# A minibinder against a bacterial HMA domain

A histidine set between two cysteines, at the start of a helix, marks the binding site on this bacterial HMA domain-containing protein. The binder is a helical miniprotein of 83 residues. All structures and outcomes here come from a prediction model, and real binding may differ.

Target sequence: MTIELKVPTISCQHCVNAITSEVSQLQGVQRVAVDLGSKQVSVEADERVTTAAVIGAINEAGYDDVSVLN

Starting binder: SALKEIIRRRMEETRREMERELFEEAGATEEEIEEFMEREVEEIARLNPGKETEEEIAPELKALPHADKRLIRRKERERAANQ

Co-folded model of the target and the binder:
Amino acid sequence: MTIELKVPTISCQHCVNAITSEVSQLQGVQRVAVDLGSKQVSVEADERVTTAAVIGAINEAGYDDVSVLN
Amino acid sequence: SALKEIIRRRMEETRREMERELFEEAGATEEEIEEFMEREVEEIARLNPGKETEEEIAPELKALPHADKRLIRRKERERAANQ
Repeated sequence: MTIELKVPTISCQHCVNAITSEVSQLQGVQRVAVDLGSKQVSVEADERVTTAAVIGAINEAGYDDVSVLN
Repeated sequence: SALKEIIRRRMEETRREMERELFEEAGATEEEIEEFMEREVEEIARLNPGKETEEEIAPELKALPHADKRLIRRKERERAANQ
């Protein structure tokens, strides 16, 4: 399962590192890709990982402006 | 270094509005806040070798309010876990 999100306030590699760290800690997440240019976060995970949980992890990294792309 | 001082100054400026949340809601001590701030300063400097001006690290400076939120949320999580 792949969850695709947009975080338009990502501005630098430090932002990317913070989001990657928080999302990677969720149980069942296998891969996290954060693209600085597009501001998109792609999460490969088991079916038990919800989009809400991924959004919550991004919020824990300090980012509240998160939208789901599908 | 000059870059670290620029980063530190900007963190102090953006943190002014967040001080109530850090002390009251999150329960962070001044020592914990300073320690977090120094870690963020060091990491940003590490990611930007050879840069010396605010203009060169403008994207990093834009991220500082998010770093403040991250500290607040981490302290809130730690308080909930420790009871």

At the outset, the binder's helix 2 meets target Gln13 and His14. Its helix 3 runs from target Ser11 and Cys12 to the stretch from Asn59 to Asp64. Each step edits the current lead, the best design so far, and is compared with it.

## The two contact helices and the scaffold

Step 1 modifies the binder through Glu43Tyr, Pro59Glu and Arg73Asn, and its predicted affinity falls sharply. In the starting design, Glu43 rests against target His14 and Pro59 against target Ser11. Arg73 hydrogen-bonds to the backbone of target Asn59, lies along target Glu60 and forms a salt bridge with target Asp64. Asparagine lacks that reach and charge, but the model cannot place the variant reliably, and the loss cannot be assigned to one edit.

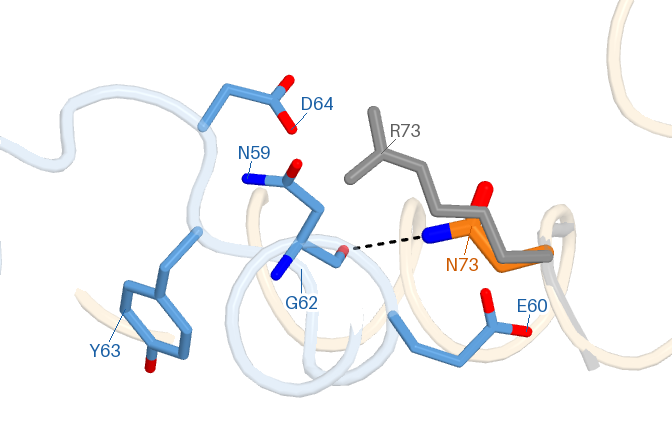
Arg73Asn near target Asn59, Glu60 and Asp64, with the old side chain gray, the new one orange and target residues blue. The close-ups each come from a single predicted structure, whose polar contacts are dashed; only those that persist from model to model count as bonds in the text.

For the Ile7Leu variant of step 2, we'd expect binding to be stronger than the current lead's. Neither side chain at this helix 1 position keeps contact with the target, so the interface offers no explanation. Leucine generally suits helices better than isoleucine and may steady the fold. Leu7 is carried forward.

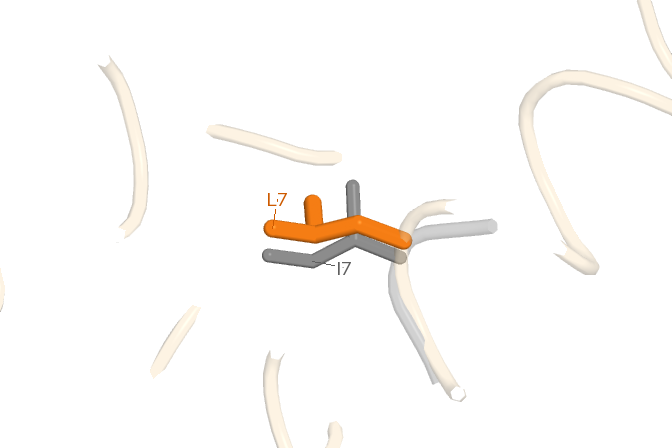
Ile7Leu, with no target residue close enough to be drawn.

Taken together, the step 3 edits Ala2Arg, Lys62Leu and Asp68Phe appear to favor binding strongly in the model. Binder position 62 packs against target Ser11 both before and after, while positions 2 and 68 make no lasting target contact. Binder Arg70 even loses its hydrogen bond to the backbone of target Ala61. The contacts do not account for the gain, and all three edits enter the current lead.

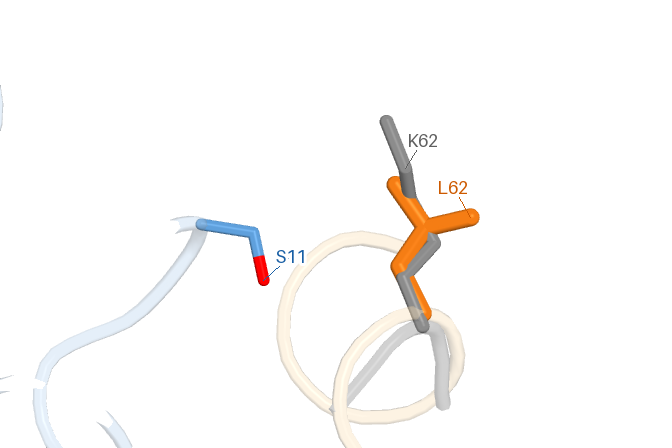
Lys62Leu beside target Ser11.

In step 4, predicted affinity after Glu5Arg and Leu62Ala stands about level with that of the current lead. Binder position 5 stays clear of the target, and Ala62 only grazes the target's Ser11, which leucine packs against. That packing seems dispensable, unless the edits offset each other. Neither is kept.

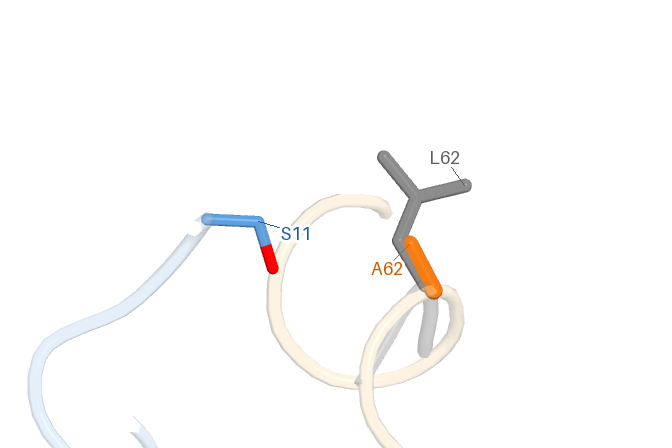
Leu62Ala beside target Ser11.

## Around target His14 and Gly62

With Glu40Gln and Lys69Arg in step 5, the binder's predicted affinity falls. Gln40 preserves the hydrogen bond to target His14 but has no charge. Arg69 still lies against target Gly62 and gains a hydrogen bond to its backbone, while giving up lysine's salt bridge to target Asp64. Binder Arg70 regains its bond to target Ala61, and binder Arg73 loses its bond to target Asn59. Either lost charge interaction or the shifted bonding could be responsible, and both edits are dropped.

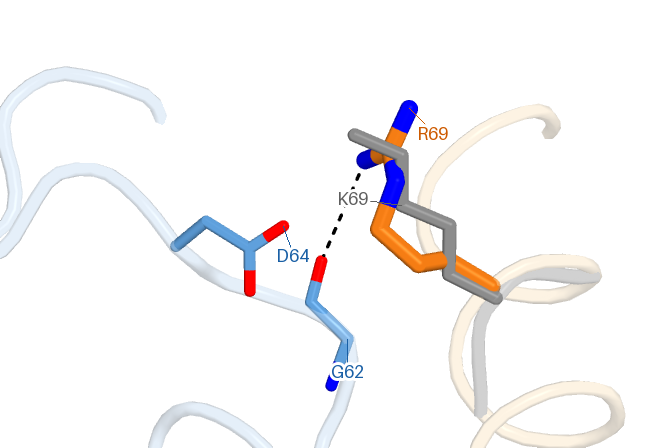
Lys69Arg near target Gly62 and Asp64.

Step 6 makes Ile44Asp and Leu47Asp, and we'd expect binding to be far weaker than the current lead's. Binder Ile44 and Leu47 cover target His14, with Leu47 also reaching target Gln13. The variant has no dependable modelled arrangement. Short, charged aspartates probably make a poor cover for the histidine ring, since they are costly to withdraw from water.

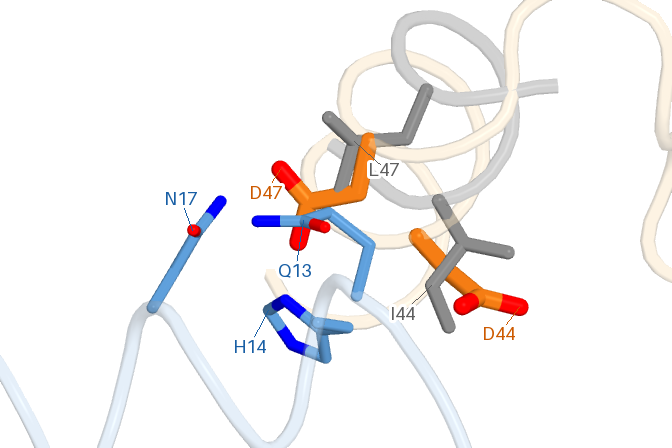
Leu47Asp and Ile44Asp laid onto the earlier design's pose, near target Gln13, His14 and Asn17.

Taken on its own, Glu40Ser in step 7 appears to disfavor predicted binding. Glutamate hydrogen-bonds to target His14, whereas serine, presumably too short, holds no target contact. Binder Leu62 also comes away from target Ser11, and binder Lys69 from target Gly62, so the effect may spread across the interface. Glu40 stays.

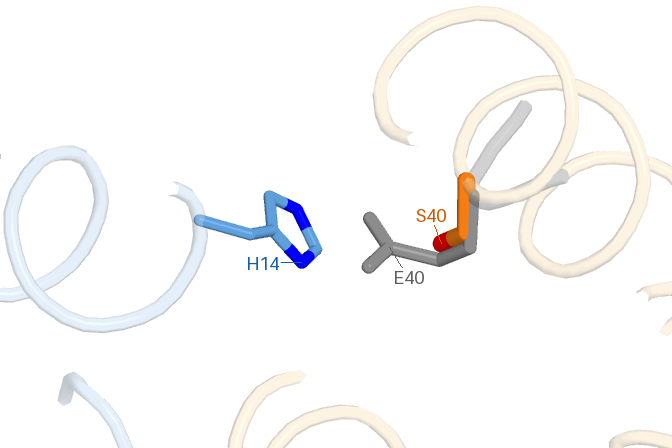
Glu40Ser near target His14.

## The Ser11–Cys12 loop and its neighbors

Modelled affinity after Pro59Ala and His66Lys, in step 8, stands far below that of the current lead. Binder Ala59 keeps proline's packing and backbone hydrogen bond with target Ser11. Lys66 lies against target Gly62 and Tyr63 but lacks histidine's hydrogen bond to the Gly62 backbone, and binder Leu62 leaves Ser11. The missing bond is a plausible cause, though losing proline's rigidity could matter too.

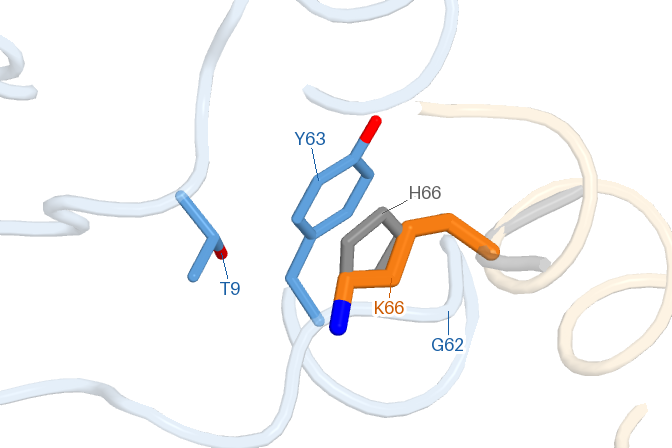
His66Lys among target Thr9, Gly62 and Tyr63.

Step 9 changes the binder through Glu60Asp and Ala63Gly, and its computed affinity holds roughly steady. Binder Asp60 sits against target Cys12 as glutamate does. Ala63 lightly brushes target Ser11, Cys12, Cys15 and Tyr63, of which glycine still brushes Ser11 and Cys15. Binder Pro59 stops packing on Ser11. Smaller side chains seem tolerated here but bring no gain, so neither is adopted.

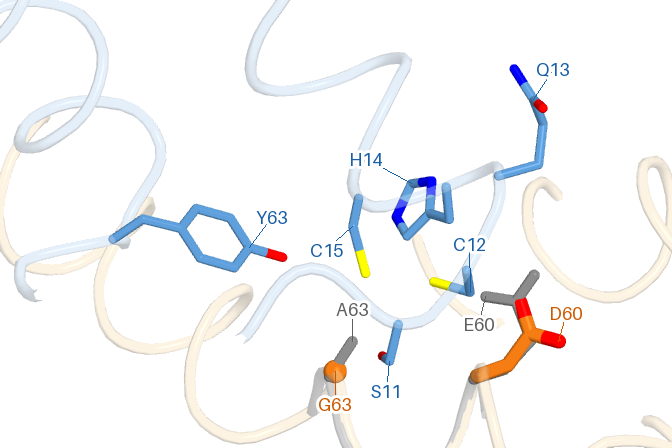
Glu60Asp and Ala63Gly facing target Ser11 through Cys15 and Tyr63.

## Target His14 and the binder's helix 3

For the Glu40Gln variant of step 10, we'd expect weaker binding than the current lead's. The hydrogen bond to target His14 survives. Binder Arg70 gains its bond to target Ala61, and binder Leu62 loses its packing on target Ser11. Glutamine nearly matches glutamate in shape, so the negative charge probably matters, perhaps by strengthening the bond to histidine. This edit could suffice to explain step 5, leaving the effect of Lys69Arg unsettled.

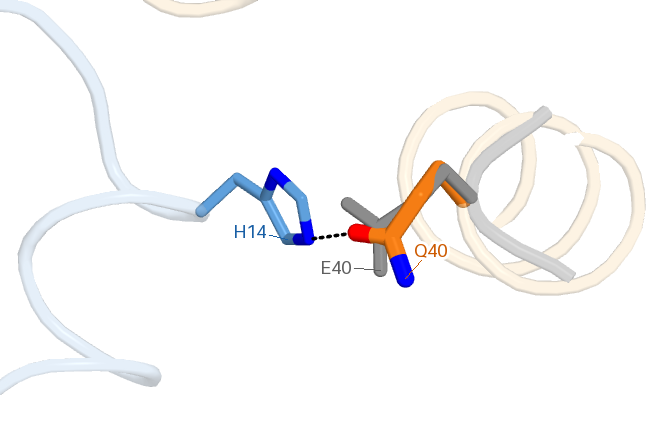
Glu40Gln beside target His14.

As a pair, Ile57Val and Leu64Phe in step 11 appear to favor binding in the prediction. Both lie in the binder's helix 3, and neither has a stable target contact before or after. They may adjust the packing that supports the helix, but the contacts cannot confirm this. Both join the current lead.

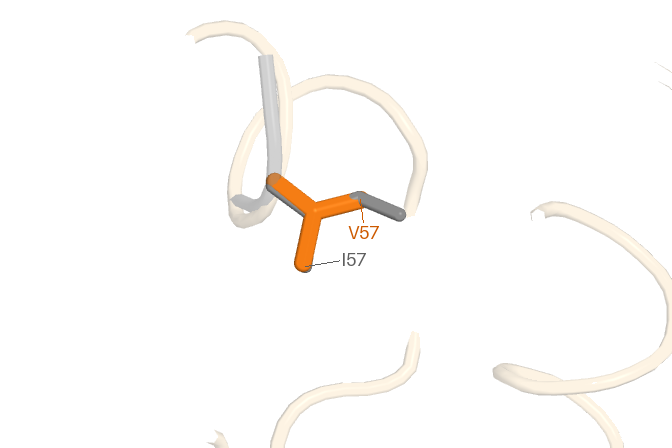
Ile57Val, with no target residue near enough to be shown.

In step 12, expected affinity after Glu60Arg and Lys69Met stands far below that of the current lead. Binder Glu60 lies against target Cys12. Binder Lys69 lies against target Gly62, by now without its salt bridge to target Asp64. One edit reverses a charge and adds bulk, while the other removes a positive charge near an acidic patch. Either could be harmful, and the variant's placement is too uncertain to tell.

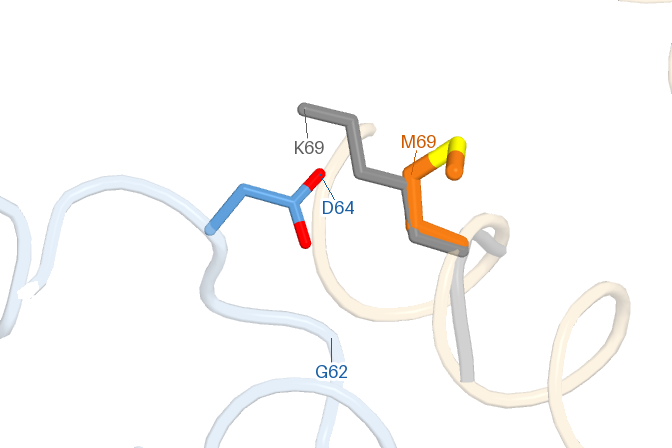
Lys69Met laid onto the earlier design's pose, near target Gly62 and Asp64.

Step 13 modifies the binder through Leu62Ala alone, and predicted affinity holds about steady. As in step 4, full packing against target Ser11 shrinks to a faint touch. Leucine's bulk therefore seems to add little, and this contact is unlikely to explain the gain in step 3. The current lead retains Leu62.

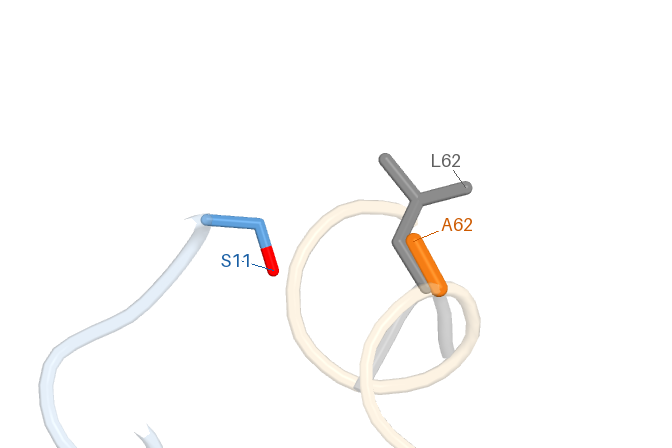
Leu62Ala next to target Ser11.

## The Asn59–Asp64 stretch and flanking contacts

For Lys69Ser with Arg70Tyr, in step 14, we'd expect binding to be much weaker than the current lead's. Binder Lys69 and Arg70 pack against target Gly62 and Ala61, between the acidic target residues Glu60 and Asp64. The variant yields no trustworthy complex. Removing both long, positive side chains probably spoils the match in shape and charge.

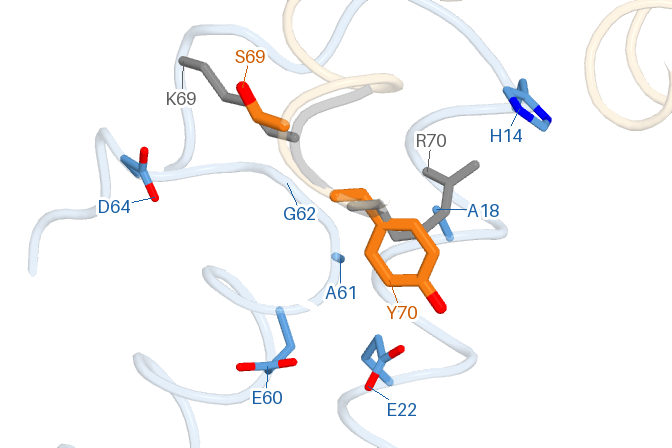
Arg70Tyr and Lys69Ser laid onto the earlier design's pose, near target Glu60, Ala61, Gly62 and Asp64.

Taken as a set, Leu47Phe, Ala63Leu and Arg70Trp in step 15 appear to disfavor modelled binding strongly. Each enlarges a binder side chain at the interface: Leu47 at target Gln13 and His14, Ala63 by the target's cysteines, and Arg70 at target Ala61. Crowding is a reasonable guess, but the model settles on no clear docking and cannot show where.

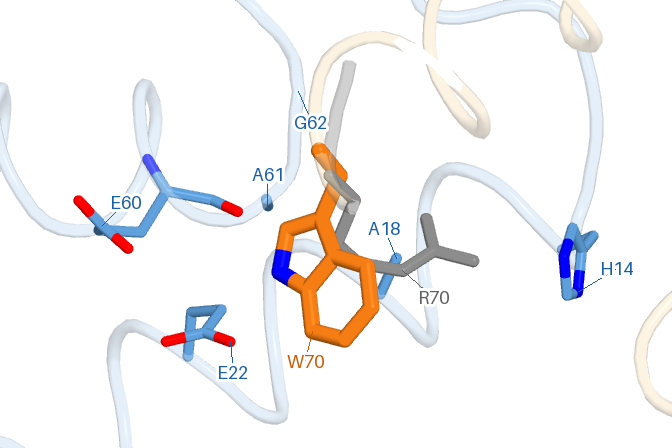
Arg70Trp laid onto the earlier design's pose, near target His14, Ala18, Glu22, Glu60 and Ala61.

Predicted affinity after Glu43Ile, Arg73Glu and Arg77Ala, in step 16, stands far below that of the current lead. Binder Glu43 flanks target His14, while binder Arg73 and Arg77 form salt bridges with target Asp64 and Glu60 respectively. Neither replacement can make such a bridge, and Glu73 would set acid against acid. Repulsion is a likely contributor, though the variant's position is unresolved and Glu43Ile may share the cost.

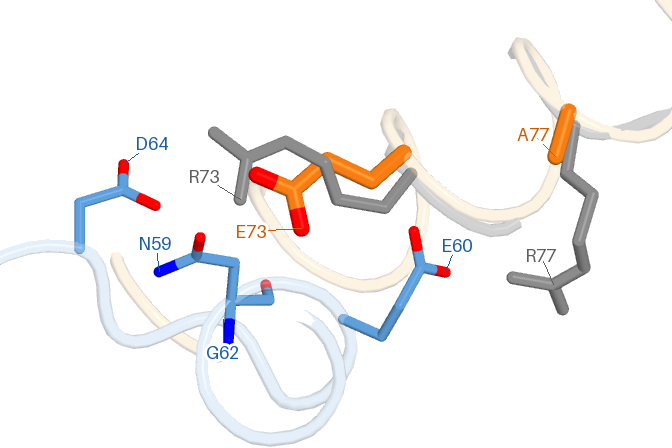
Arg73Glu and Arg77Ala laid onto the earlier design's pose, near target Asn59, Glu60 and Asp64.

Step 17 alters the binder through Pro59Ile and Arg70Lys, and its expected affinity falls steeply. Ile59 keeps the backbone hydrogen bond to target Ser11 but packs against target Cys12 instead. Lys70 meets target Ala61 as arginine does, with the same charge. These modest shifts do not explain so large a loss. Proline's hold on the backbone or arginine's broad, flat tip may matter more than the contacts suggest.

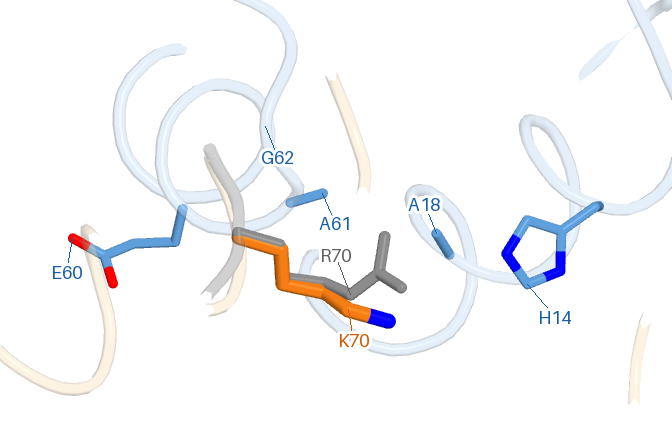
Arg70Lys near target His14, Ala18, Glu60, Ala61 and Gly62.

For the step 18 variant, with Glu40Asp, Glu60Val and Arg70Ser, we'd expect binding to be far weaker than the current lead's. The edits shorten the binder side chains that meet target His14, Cys12 and Ala61 respectively, and no reliable complex emerges. Asp40 keeps its charge but may not reach the histidine. Its share of the loss cannot be separated from the others.

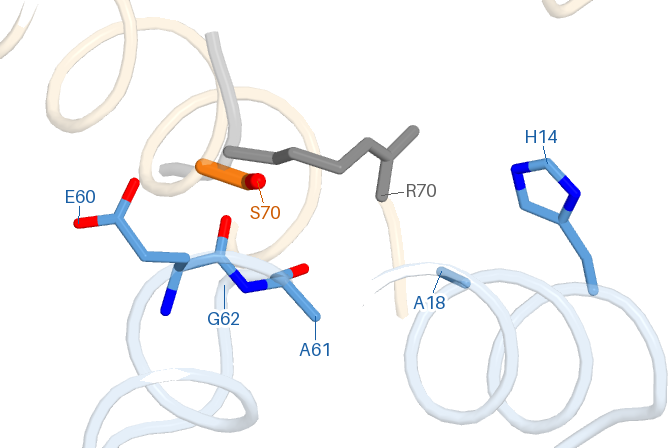
Arg70Ser laid onto the earlier design's pose, near target Ala18, Glu60, Ala61 and Gly62.

## The whole interface

The best design is the lead from step 11, carrying Ala2Arg, Ile7Leu, Ile57Val, Lys62Leu, Leu64Phe and Asp68Phe. It is predicted to bind far better than the starting design, with a confidently modelled interface.

Final binder: SRLKEILRRRMEETRREMERELFEEAGATEEEIEEFMEREVEEIARLNPGKETEEEVAPELLAFPHAFKRLIRRKERERAANQ

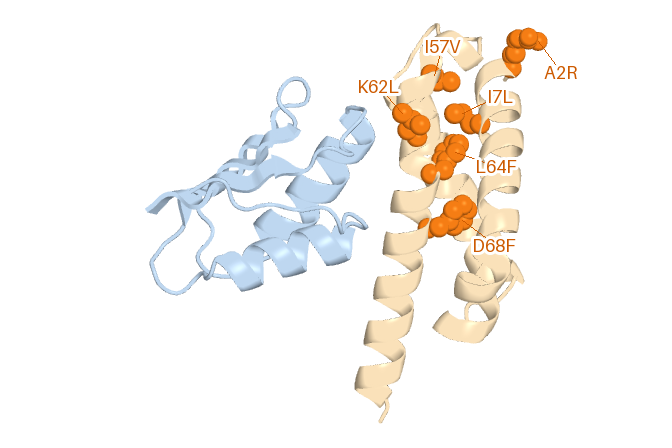
The final complex, with the target pale blue, the binder pale orange and side chains that differ from the start as orange spheres.

Around target His14, the predictions favor a long, acidic hydrogen-bond partner at binder position 40, where glutamate beats both glutamine and serine. Binder Glu43, Ile44 and Leu47 complete the cover, and aspartates at 44 and 47 together are best avoided.

At target Ser11 and Cys12, the predictions favor keeping binder Pro59, an acidic residue at 60 and a small one at 63. Binder position 62 accepts leucine or alanine.

Along target Asn59 to Asp64, they favor binder His66 for its hydrogen bond to the Gly62 backbone, with long, positive side chains in Lys69, Arg70, Arg73 and Arg77. Variants that strip or reverse these charges, or put aromatics at 70, fare badly. Except at positions 40 and 62, these interface preferences rest on combined edits.

The predicted gains come from steps that mainly change residues without target contacts. The predictions thus favor preserving the contacts around His14 and the acidic stretch while refining the helices that hold them in place.